The binder covered a largely helical patch of acyl carrier protein from Xanthocytophaga, where acidic side chains lay among serines and exposed hydrophobic residues. It was an antibody Fv, with a heavy chain (HC) and a light chain (LC), each numbered sequentially here rather than by an antibody scheme.

Target sequence: MSQILQQLREILKEHFLIQSSVVQPSKTFESDLGMSSLEFTELVVYLEDTYNIQLSDMDLSRVRNVRDLIWCVEQTVK

Starting Fv: VH: QVQLQQSGAEVMKPGASVKISCKGTGYIFTFFVMEWVKQRPGHGLERIGEIGPRKDDTNYNEKFRGKATFTADKSSKTAYMQLSSLTSEDSAVYYCARLLTLRPILDYWGQGTSVTVSS VL: DVLMTQTPLSLPVSLGDQASISCRSSQSLLDSDGNTYLEWYLQKPGQSPKLLIYKVSNRFSGVPDRFSGSGSGTDFTLKISRVEAEDLGVYYCFQSGYDPPTFGGGTKLEIK

Structure prediction before any mutation:
């Protein structure tokens, strides 16, 4: 959803120096956003803290793009 | 230095159970999924399944449902696989391997644990 | 499940020869993100498998440039330009784009 996308953009801008305009649902974290696996795991921790949730490791292992991560957050937030 | 250290070889009787350990050091253990792989002579590599040590969530290859059970201990940085009701078909080398996120590759492998089931 | 078929099963070579190993998937490995998640692993005698190539053609850290990967869709190739003794073992292709991830059956590279 757009609220989660906006939060993700804020975290990526503030902590990873990635411009919000580049962060689009179809963009991959590795190829398009240039993130390492370690940086991605740090991003997950920020999101979990923000929403006070724990994301599934099985779901996270299949995440490649921004849309995938938003879906994981949406399924966990209830 | 990422290392996956597995427990030693096991010689077991049919019908018994065995528990294989895999200790991960040199990285943040809870950040990565651990895969388990079986290798029998002439059968290549077979994926058994995986465990996420952060929440202990698991995904098993259907072929191994009921045969293999995964657990993990965050404090000791150790993943476990238990094989139950052993038969000669379970005689193999078993590997743990770390699954990298975003690029789902098995980048580091344990040295392997040989299980021999003999009567 | 995606079936991964490797040919040949066994590939006898002389040191210094070029070697070529084929892997075919039962469906296209081209992902919707434009990447192709196809890997190659080498298992040397008495050792655990080690990653050689990821995403079709990218060499993993420390892998010599005599190893190269190519292909697209359902057809992939690993080439070794000049086989050395340390290259002997069993080569596996691996797809990680579809769940569950699956290995090919292996190709044994051996000295004739």
């Amino acid at each position: 959803m757009s609220q989660i996308l906006q939060q993700l953009r804020e975290i990526l801008k503030e902590h990873f120096l990635i411009q919000s305009s580049v962060v689009q649902p179809s963009k991959t974290f590795e190829s398009d956003l240039g993130m390492s696996s370690l940086e991605f795991t740090e991003l997950v921790v920020y999101l979990e803290d923000t929403y006070n949730i724990q994301l599934s490791d099985m779901d996270l292992s299949r995440v490649r793009n921004v849309r995938d991560l938003i879906w994981c957050v949406e399924q966990t937030v209830k | 230095q990422v290392q996956l250290q597995q427990s030693g070889a096991e010689v077991m009787k049919p019908g018994a159970s065995v528990k294989i350990s895999c200790k991960g050091t040199g990285y943040i253990f809870t950040f990565f999924v651990m895969e388990w792989v079986k290798q029998r002579p002439g059968h290549g590599l077979e994926r058994i399944g995986e465990i996420g040590p952060r929440k202990d969530d698991t995904n098993y290859n259907e072929k191994f449902r009921g045969k293999a059970t995964f657990t993990a201990d965050k404090s000791s940085k150790t993943a476990y696989m238990q094989l139950s009701s052993l038969t000669s078909e379970d005689s193999a080398v078993y590997y743990c391997a770390r699954l990298l996120t975003l690029r789902p590759i098995l980048d580091y492998w344990g040295q392997g644990t040989s299980v021999t089931v003999s009567s | 499940d995606v079936l991964m078929t490797q040919t040949p099963l066994s590939l006898p070579v002389s040191l210094g020869d070029q070697a070529s190993i084929s892997c075919r998937s039962s469906q296209s490995l081209l992902d919707s993100d434009g990447n192709t998640y196809l890997e190659w692993y080498l298992q040397k005698p008495g050792q655990s498998p080690k990653l050689l190539i990821y995403k079709v053609s990218n060499r993993f850290s420390g892998v010599p440039d005599r190893f190269s990967g190519s292909g697209s869709g359902t057809d992939f190739t690993l080439k070794i330009s000049r086989v050395e003794a340390e290259d002997l073992g069993v080569y596996y292709c691996f797809q990680s784009g579809y769940d569950p991830p699956t290995f090919g059956g292996g190709t044994k590279l051996e000295i004739k």

At the start, CDR-H2 faced the target around E48 and Q54 to M58, while CDR-H1 reached L38 and T41. CDR-H3 lay against target F29, E30, S37 and F40, with the light chain alongside.

All structures were computed, and the binding changes reflect a model's assessment of each predicted interface, not measurements. Each mutant was built on the best design so far, called the template, and compared with it.

## Mutant 1: HC I51L + L100R

With HC I51L + L100R, predicted binding was much weaker. HC I51 in CDR-H2 had only grazed target M58, whereas HC L100 in CDR-H3 had rested against target S37. A long, charged arginine may have fitted poorly there, but the mutant had no reliable predicted placement, and neither swap was tested alone.

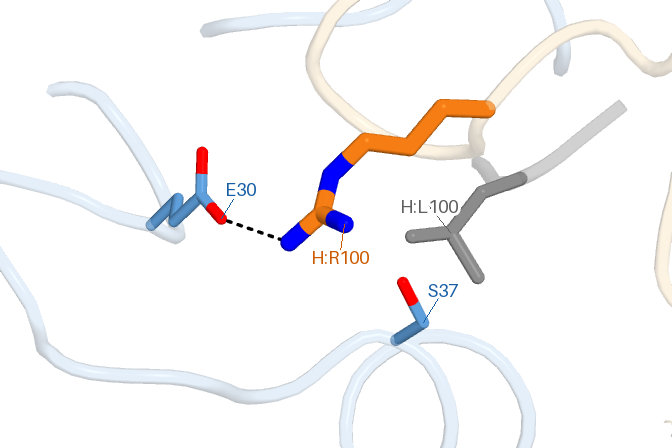
HC L100R near target E30 and S37, with the old side chain in gray, the new one in orange and target residues in blue. Throughout, dashed lines are the polar contacts of just the one model drawn; only those that persist from model to model count as bonds in the text.

## Mutant 2: HC V33E + T58Y

HC V33E + T58Y was predicted to destabilize the complex severely. HC V33 in CDR-H1 had sat against target D57 and M58, and HC T58 in CDR-H2 had brushed that methionine. The new contacts were uncertain, but glutamate beside a target aspartate could have caused repulsion, and tyrosine may have added crowding.

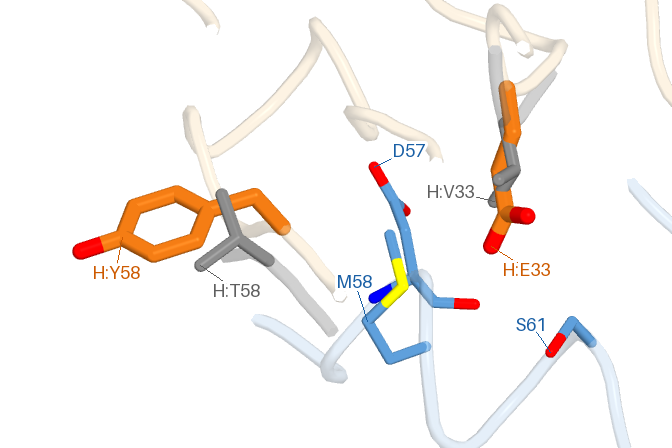
HC V33E + T58Y with target D57, M58 and S61.

## Mutant 3: HC D57P + R103F

The pair HC D57P + R103F was predicted to impair binding greatly. HC D57 in CDR-H2 had hydrogen-bonded to target S56 and the backbone of target D57 and M58. HC R103 in CDR-H3 had formed a salt bridge with target E30. Proline and phenylalanine cannot supply those interactions, which may explain why no dependable binding mode emerged.

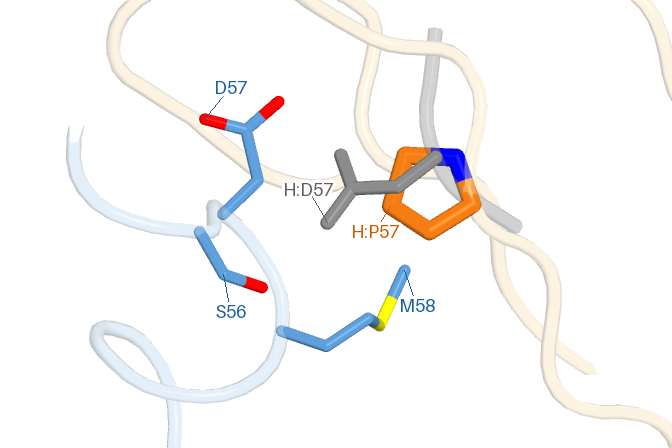
HC D57P beside target S56, D57 and M58.

## Mutant 4: HC R54D + T101N

Predicted binding was far weaker after HC R54D + T101N. HC R54 in CDR-H2 had made salt bridges with target E48 and D57, while HC T101 in CDR-H3 had hydrogen-bonded through its backbone to target S37. The mutant could not be placed with confidence. Reversing the charge between acidic residues was the likelier culprit, since asparagine could in principle keep a backbone bond.

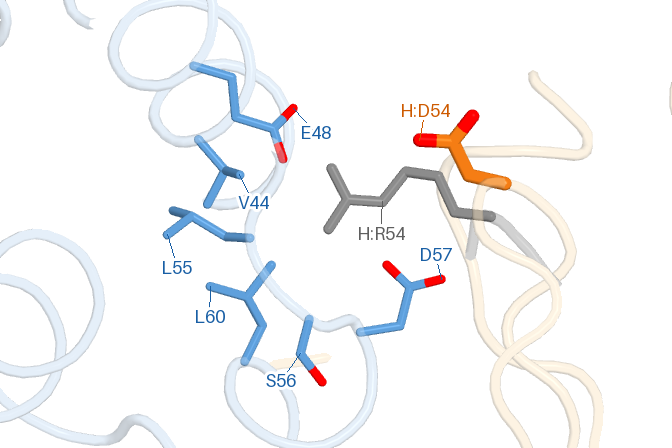
HC R54D among target residues including E48, L55 and D57.

## Mutant 5: HC R54Y

On its own, HC R54Y was predicted to weaken binding sharply. Besides its salt bridges, the arginine had donated a hydrogen bond to the backbone of target L55. Tyrosine offers bulk and a hydroxyl but no positive charge. Although its contacts remained unclear, this single swap suggested that the acidic site depended on arginine's charge and reach.

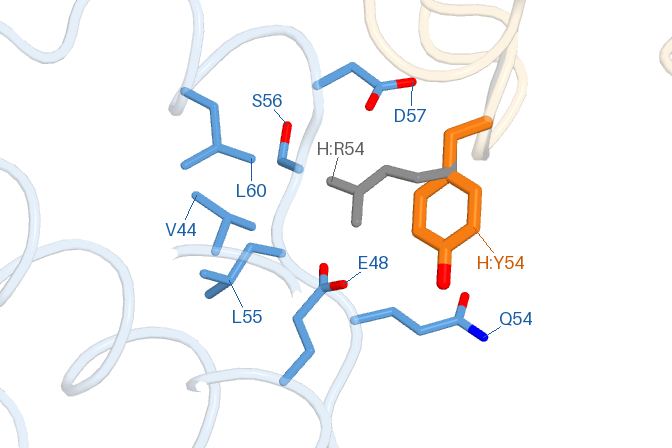
HC R54Y with nearby target residues, including V44, E48, L55 and D57.

## Mutant 6: HC L99F + L100R

HC L99F + L100R was predicted to impair binding severely. These CDR-H3 leucines had lightly touched target S61 and leaned on target S37, respectively, and their replacements left no trustworthy complex. Both mutants containing HC L100R had now fared badly, casting suspicion on it, though the larger phenylalanine could also have disturbed the loop.

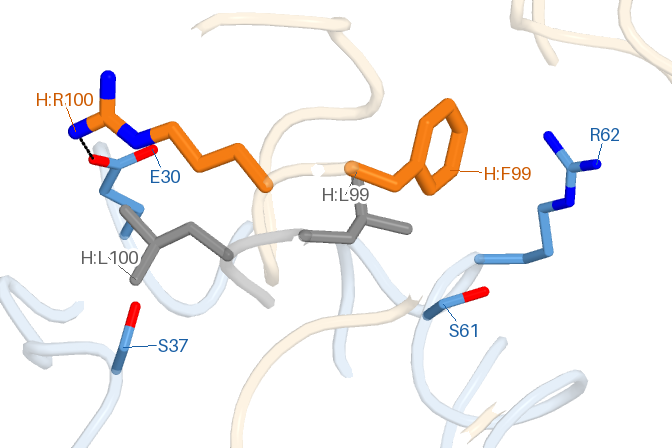
HC L99F + L100R with target E30, S37, S61 and R62.

## Mutant 7: LC D33N

LC D33N was predicted to strengthen binding, and this mutant became the template. The CDR-L1 residue stayed against target T28 and gained a hydrogen bond to target N65. Asparagine is about the size of aspartate but is neutral and can donate hydrogen bonds as well as accept them, which probably suited this polar spot.

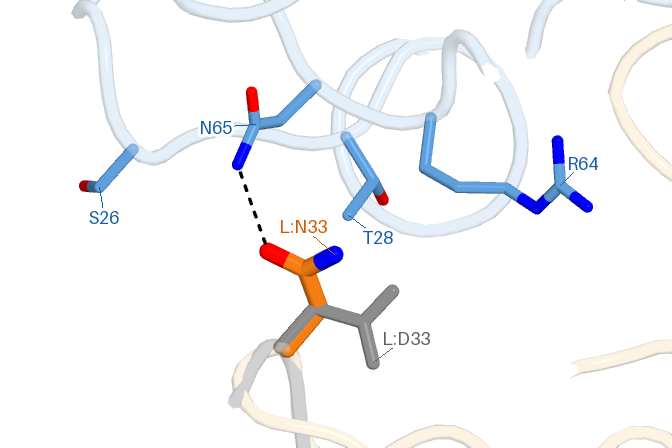
LC D33N with target S26, T28, R64 and N65.

## Mutant 8: HC F31W + T101N

Predicted binding was stronger with HC F31W + T101N, and both swaps were carried forward. In CDR-H1, tryptophan kept the phenylalanine's contacts with target L38 and T41 and extended to E42. HC N101 preserved the backbone bond to target S37 and added packing against target F40.

Either swap could have helped by covering more surface. The result also pointed further toward HC R54D as the problem in mutant 4.

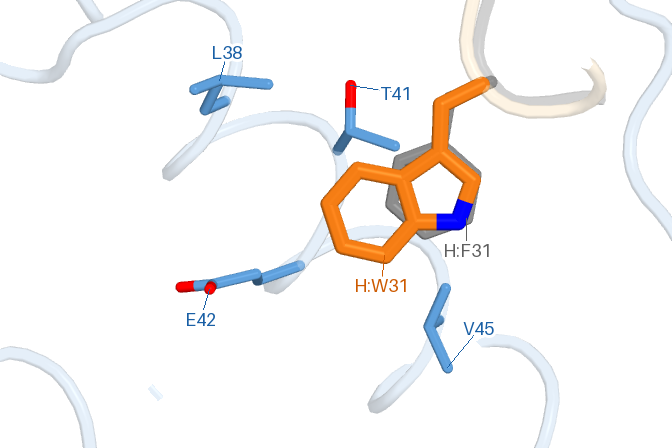
HC F31W beside target L38, T41, E42 and V45.

## Mutant 9: HC F32Y + K55Y

HC F32Y + K55Y was predicted to stabilize the complex, so both swaps joined the template. HC K55 in CDR-H2 had touched target Q54 and hydrogen-bonded to its backbone. Tyrosine instead bonded to target E48 and lay against E48, Q54 and L55. Nearby, HC V33 gained packing with target D57, as did HC D57 with target S56.

HC F32 in CDR-H1 had made no consistent contact, and its replacement only skimmed target L38. That made HC Y55 the more plausible contributor, though the swaps were not separated.

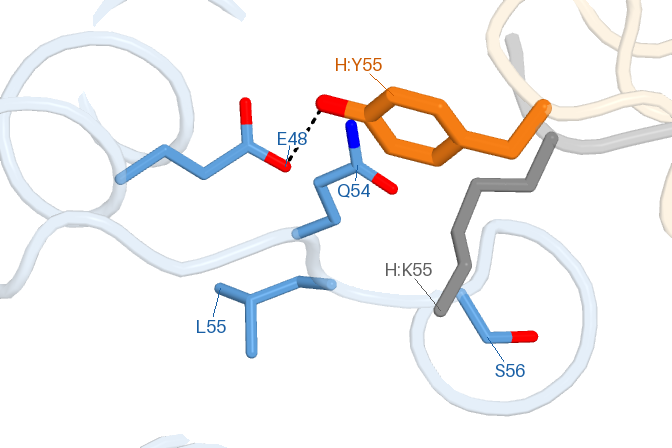
HC K55Y with target E48, Q54, L55 and S56.

## Mutant 10: HC Y55D + D57H

Together, HC Y55D + D57H were predicted to weaken binding greatly. No convincing placement was found, but the old contacts suggested reasons. Aspartate would remove the aromatic packing and bring negative charge toward target E48. Histidine would struggle to reproduce the carboxylate's hydrogen bonds along target S56 to M58.

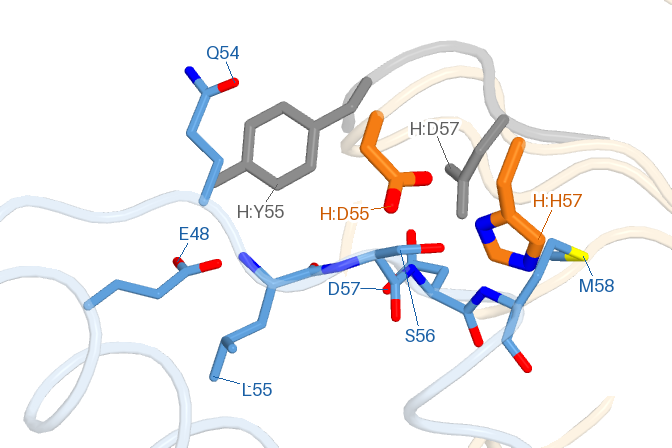
HC Y55D + D57H overlaid on the template's pose, with target E48 and Q54 through M58.

## Mutant 11: HC R103S

HC R103S left predicted binding about the same, and the template kept its arginine. Serine gave up the salt bridge and packing with target E30, retaining only a glancing contact. That bridge apparently added little, perhaps because LC K55 also paired with the same glutamate. In hindsight, HC D57P looked the more suspect swap in mutant 3, although phenylalanine at HC 103 need not behave like serine.

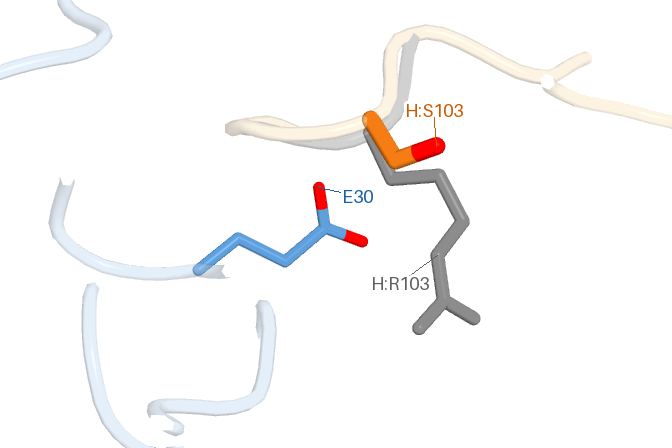
HC R103S next to target E30.

## Mutant 12: HC G52D + Y55F

Predicted binding became much weaker with HC G52D + Y55F. HC G52 in CDR-H2 had sat just within reach of target D57 and M58, where aspartate could introduce both crowding and repulsion. Phenylalanine also lacks the hydroxyl that had linked HC Y55 to target E48. With no reliable bound structure or single-swap comparison, the blame could not be assigned.

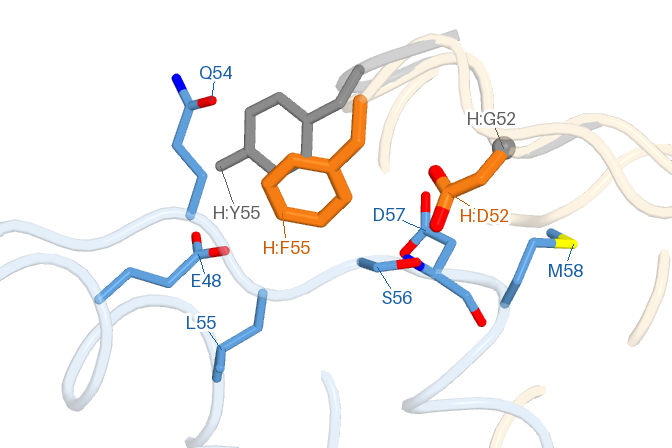
HC G52D + Y55F superimposed on the template's pose, with target E48 and Q54 through M58.

## Mutant 13: HC G52P + N101L

HC G52P + N101L was predicted to destabilize the complex markedly, and the binding geometry became uncertain. Replacing flexible glycine with proline may have distorted CDR-H2 beside target D57 and M58. Leucine could in principle retain HC N101's backbone bond to target S37 and its contact with F40, though its different shape might have interfered.

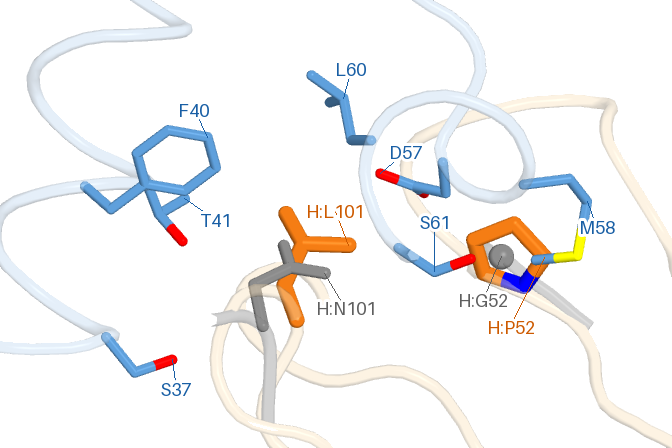
HC G52P + N101L laid onto the template's pose, with target residues including S37, F40, D57 and M58.

## Mutant 14: HC R54S + LC K55R

The combination HC R54S + LC K55R was predicted to impair binding heavily. In CDR-L2, arginine kept the lysine's salt bridge to target E30 and hydrogen bond to target S31. HC S54, however, lost the bridges to target E48 and D57 and the bond to the L55 backbone, and scarcely reached D57.

Neighboring HC Y55 also lost its packing against target E48 and L55. The damage therefore probably came from removing HC R54, which seemed to hold this part of the loop against the target.

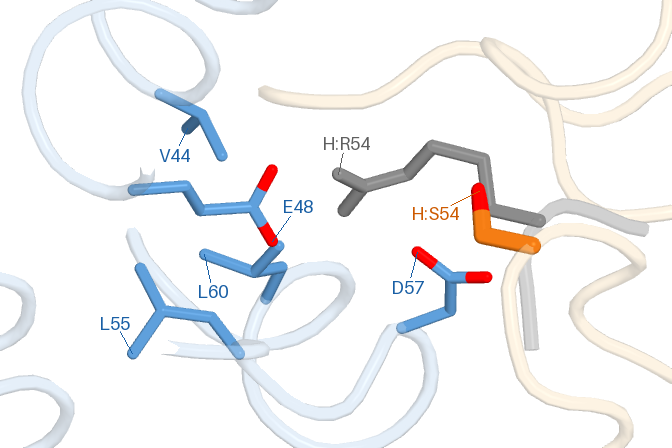
HC R54S with target V44, E48, L55, D57 and L60.

## Mutant 15: HC D57F + P104A

With HC D57F + P104A, predicted binding was far weaker. Phenylalanine could not replace the aspartate's hydrogen bonds along target S56 to M58. Alanine may also have loosened CDR-H3 where HC P104 had rested on target R64. The modelled complex was too uncertain to confirm either effect.

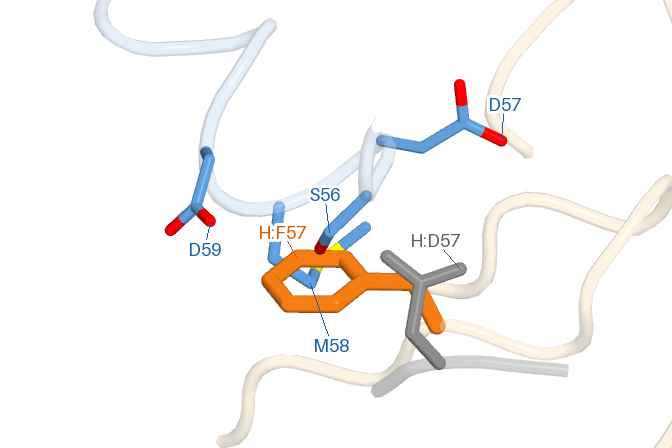
HC D57F overlaid on the template's pose, beside target S56, D57, M58 and D59.

## The final design

Mutant 9 was the best overall, carrying HC F31W + F32Y + K55Y + T101N and LC D33N. Its predicted binding was much stronger than that of the starting Fv, and its interface was modelled with confidence.

Final Fv: VH: QVQLQQSGAEVMKPGASVKISCKGTGYIFTWYVMEWVKQRPGHGLERIGEIGPRYDDTNYNEKFRGKATFTADKSSKTAYMQLSSLTSEDSAVYYCARLLNLRPILDYWGQGTSVTVSS VL: DVLMTQTPLSLPVSLGDQASISCRSSQSLLDSNGNTYLEWYLQKPGQSPKLLIYKVSNRFSGVPDRFSGSGSGTDFTLKISRVEAEDLGVYYCFQSGYDPPTFGGGTKLEIK

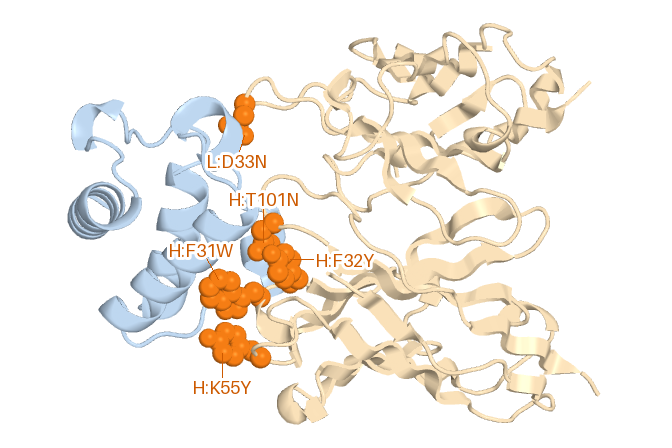
The whole final complex, with the target in pale blue, the binder in pale orange and side chains that differ from the start as orange spheres.

## What this target wants

The predictions most clearly favored arginine at HC 54, bridging target E48 and D57. They also supported aspartate at HC 57, hydrogen-bonding along the target's S56 to M58 stretch despite the nearby like charge, and glycine at HC 52, though both were changed only in pairs.

Around that core, the favored designs had tryptophan at HC 31 against target L38, T41 and E42, tyrosine at HC 55 against target E48, and asparagine at HC 101 against target F40, each introduced alongside another swap. Asparagine at LC 33, bonded to target N65, helped on its own. HC L102 supplied hydrophobic packing with target F29 and F40 but was never varied, while HC 103 tolerated serine.

The predictions argued against replacing HC R54. More tentatively, they disfavored new acidic side chains at HC 33, 52 or 55, proline at HC 52, proline or aromatic rings at HC 57, and arginine in place of the leucine at HC 100.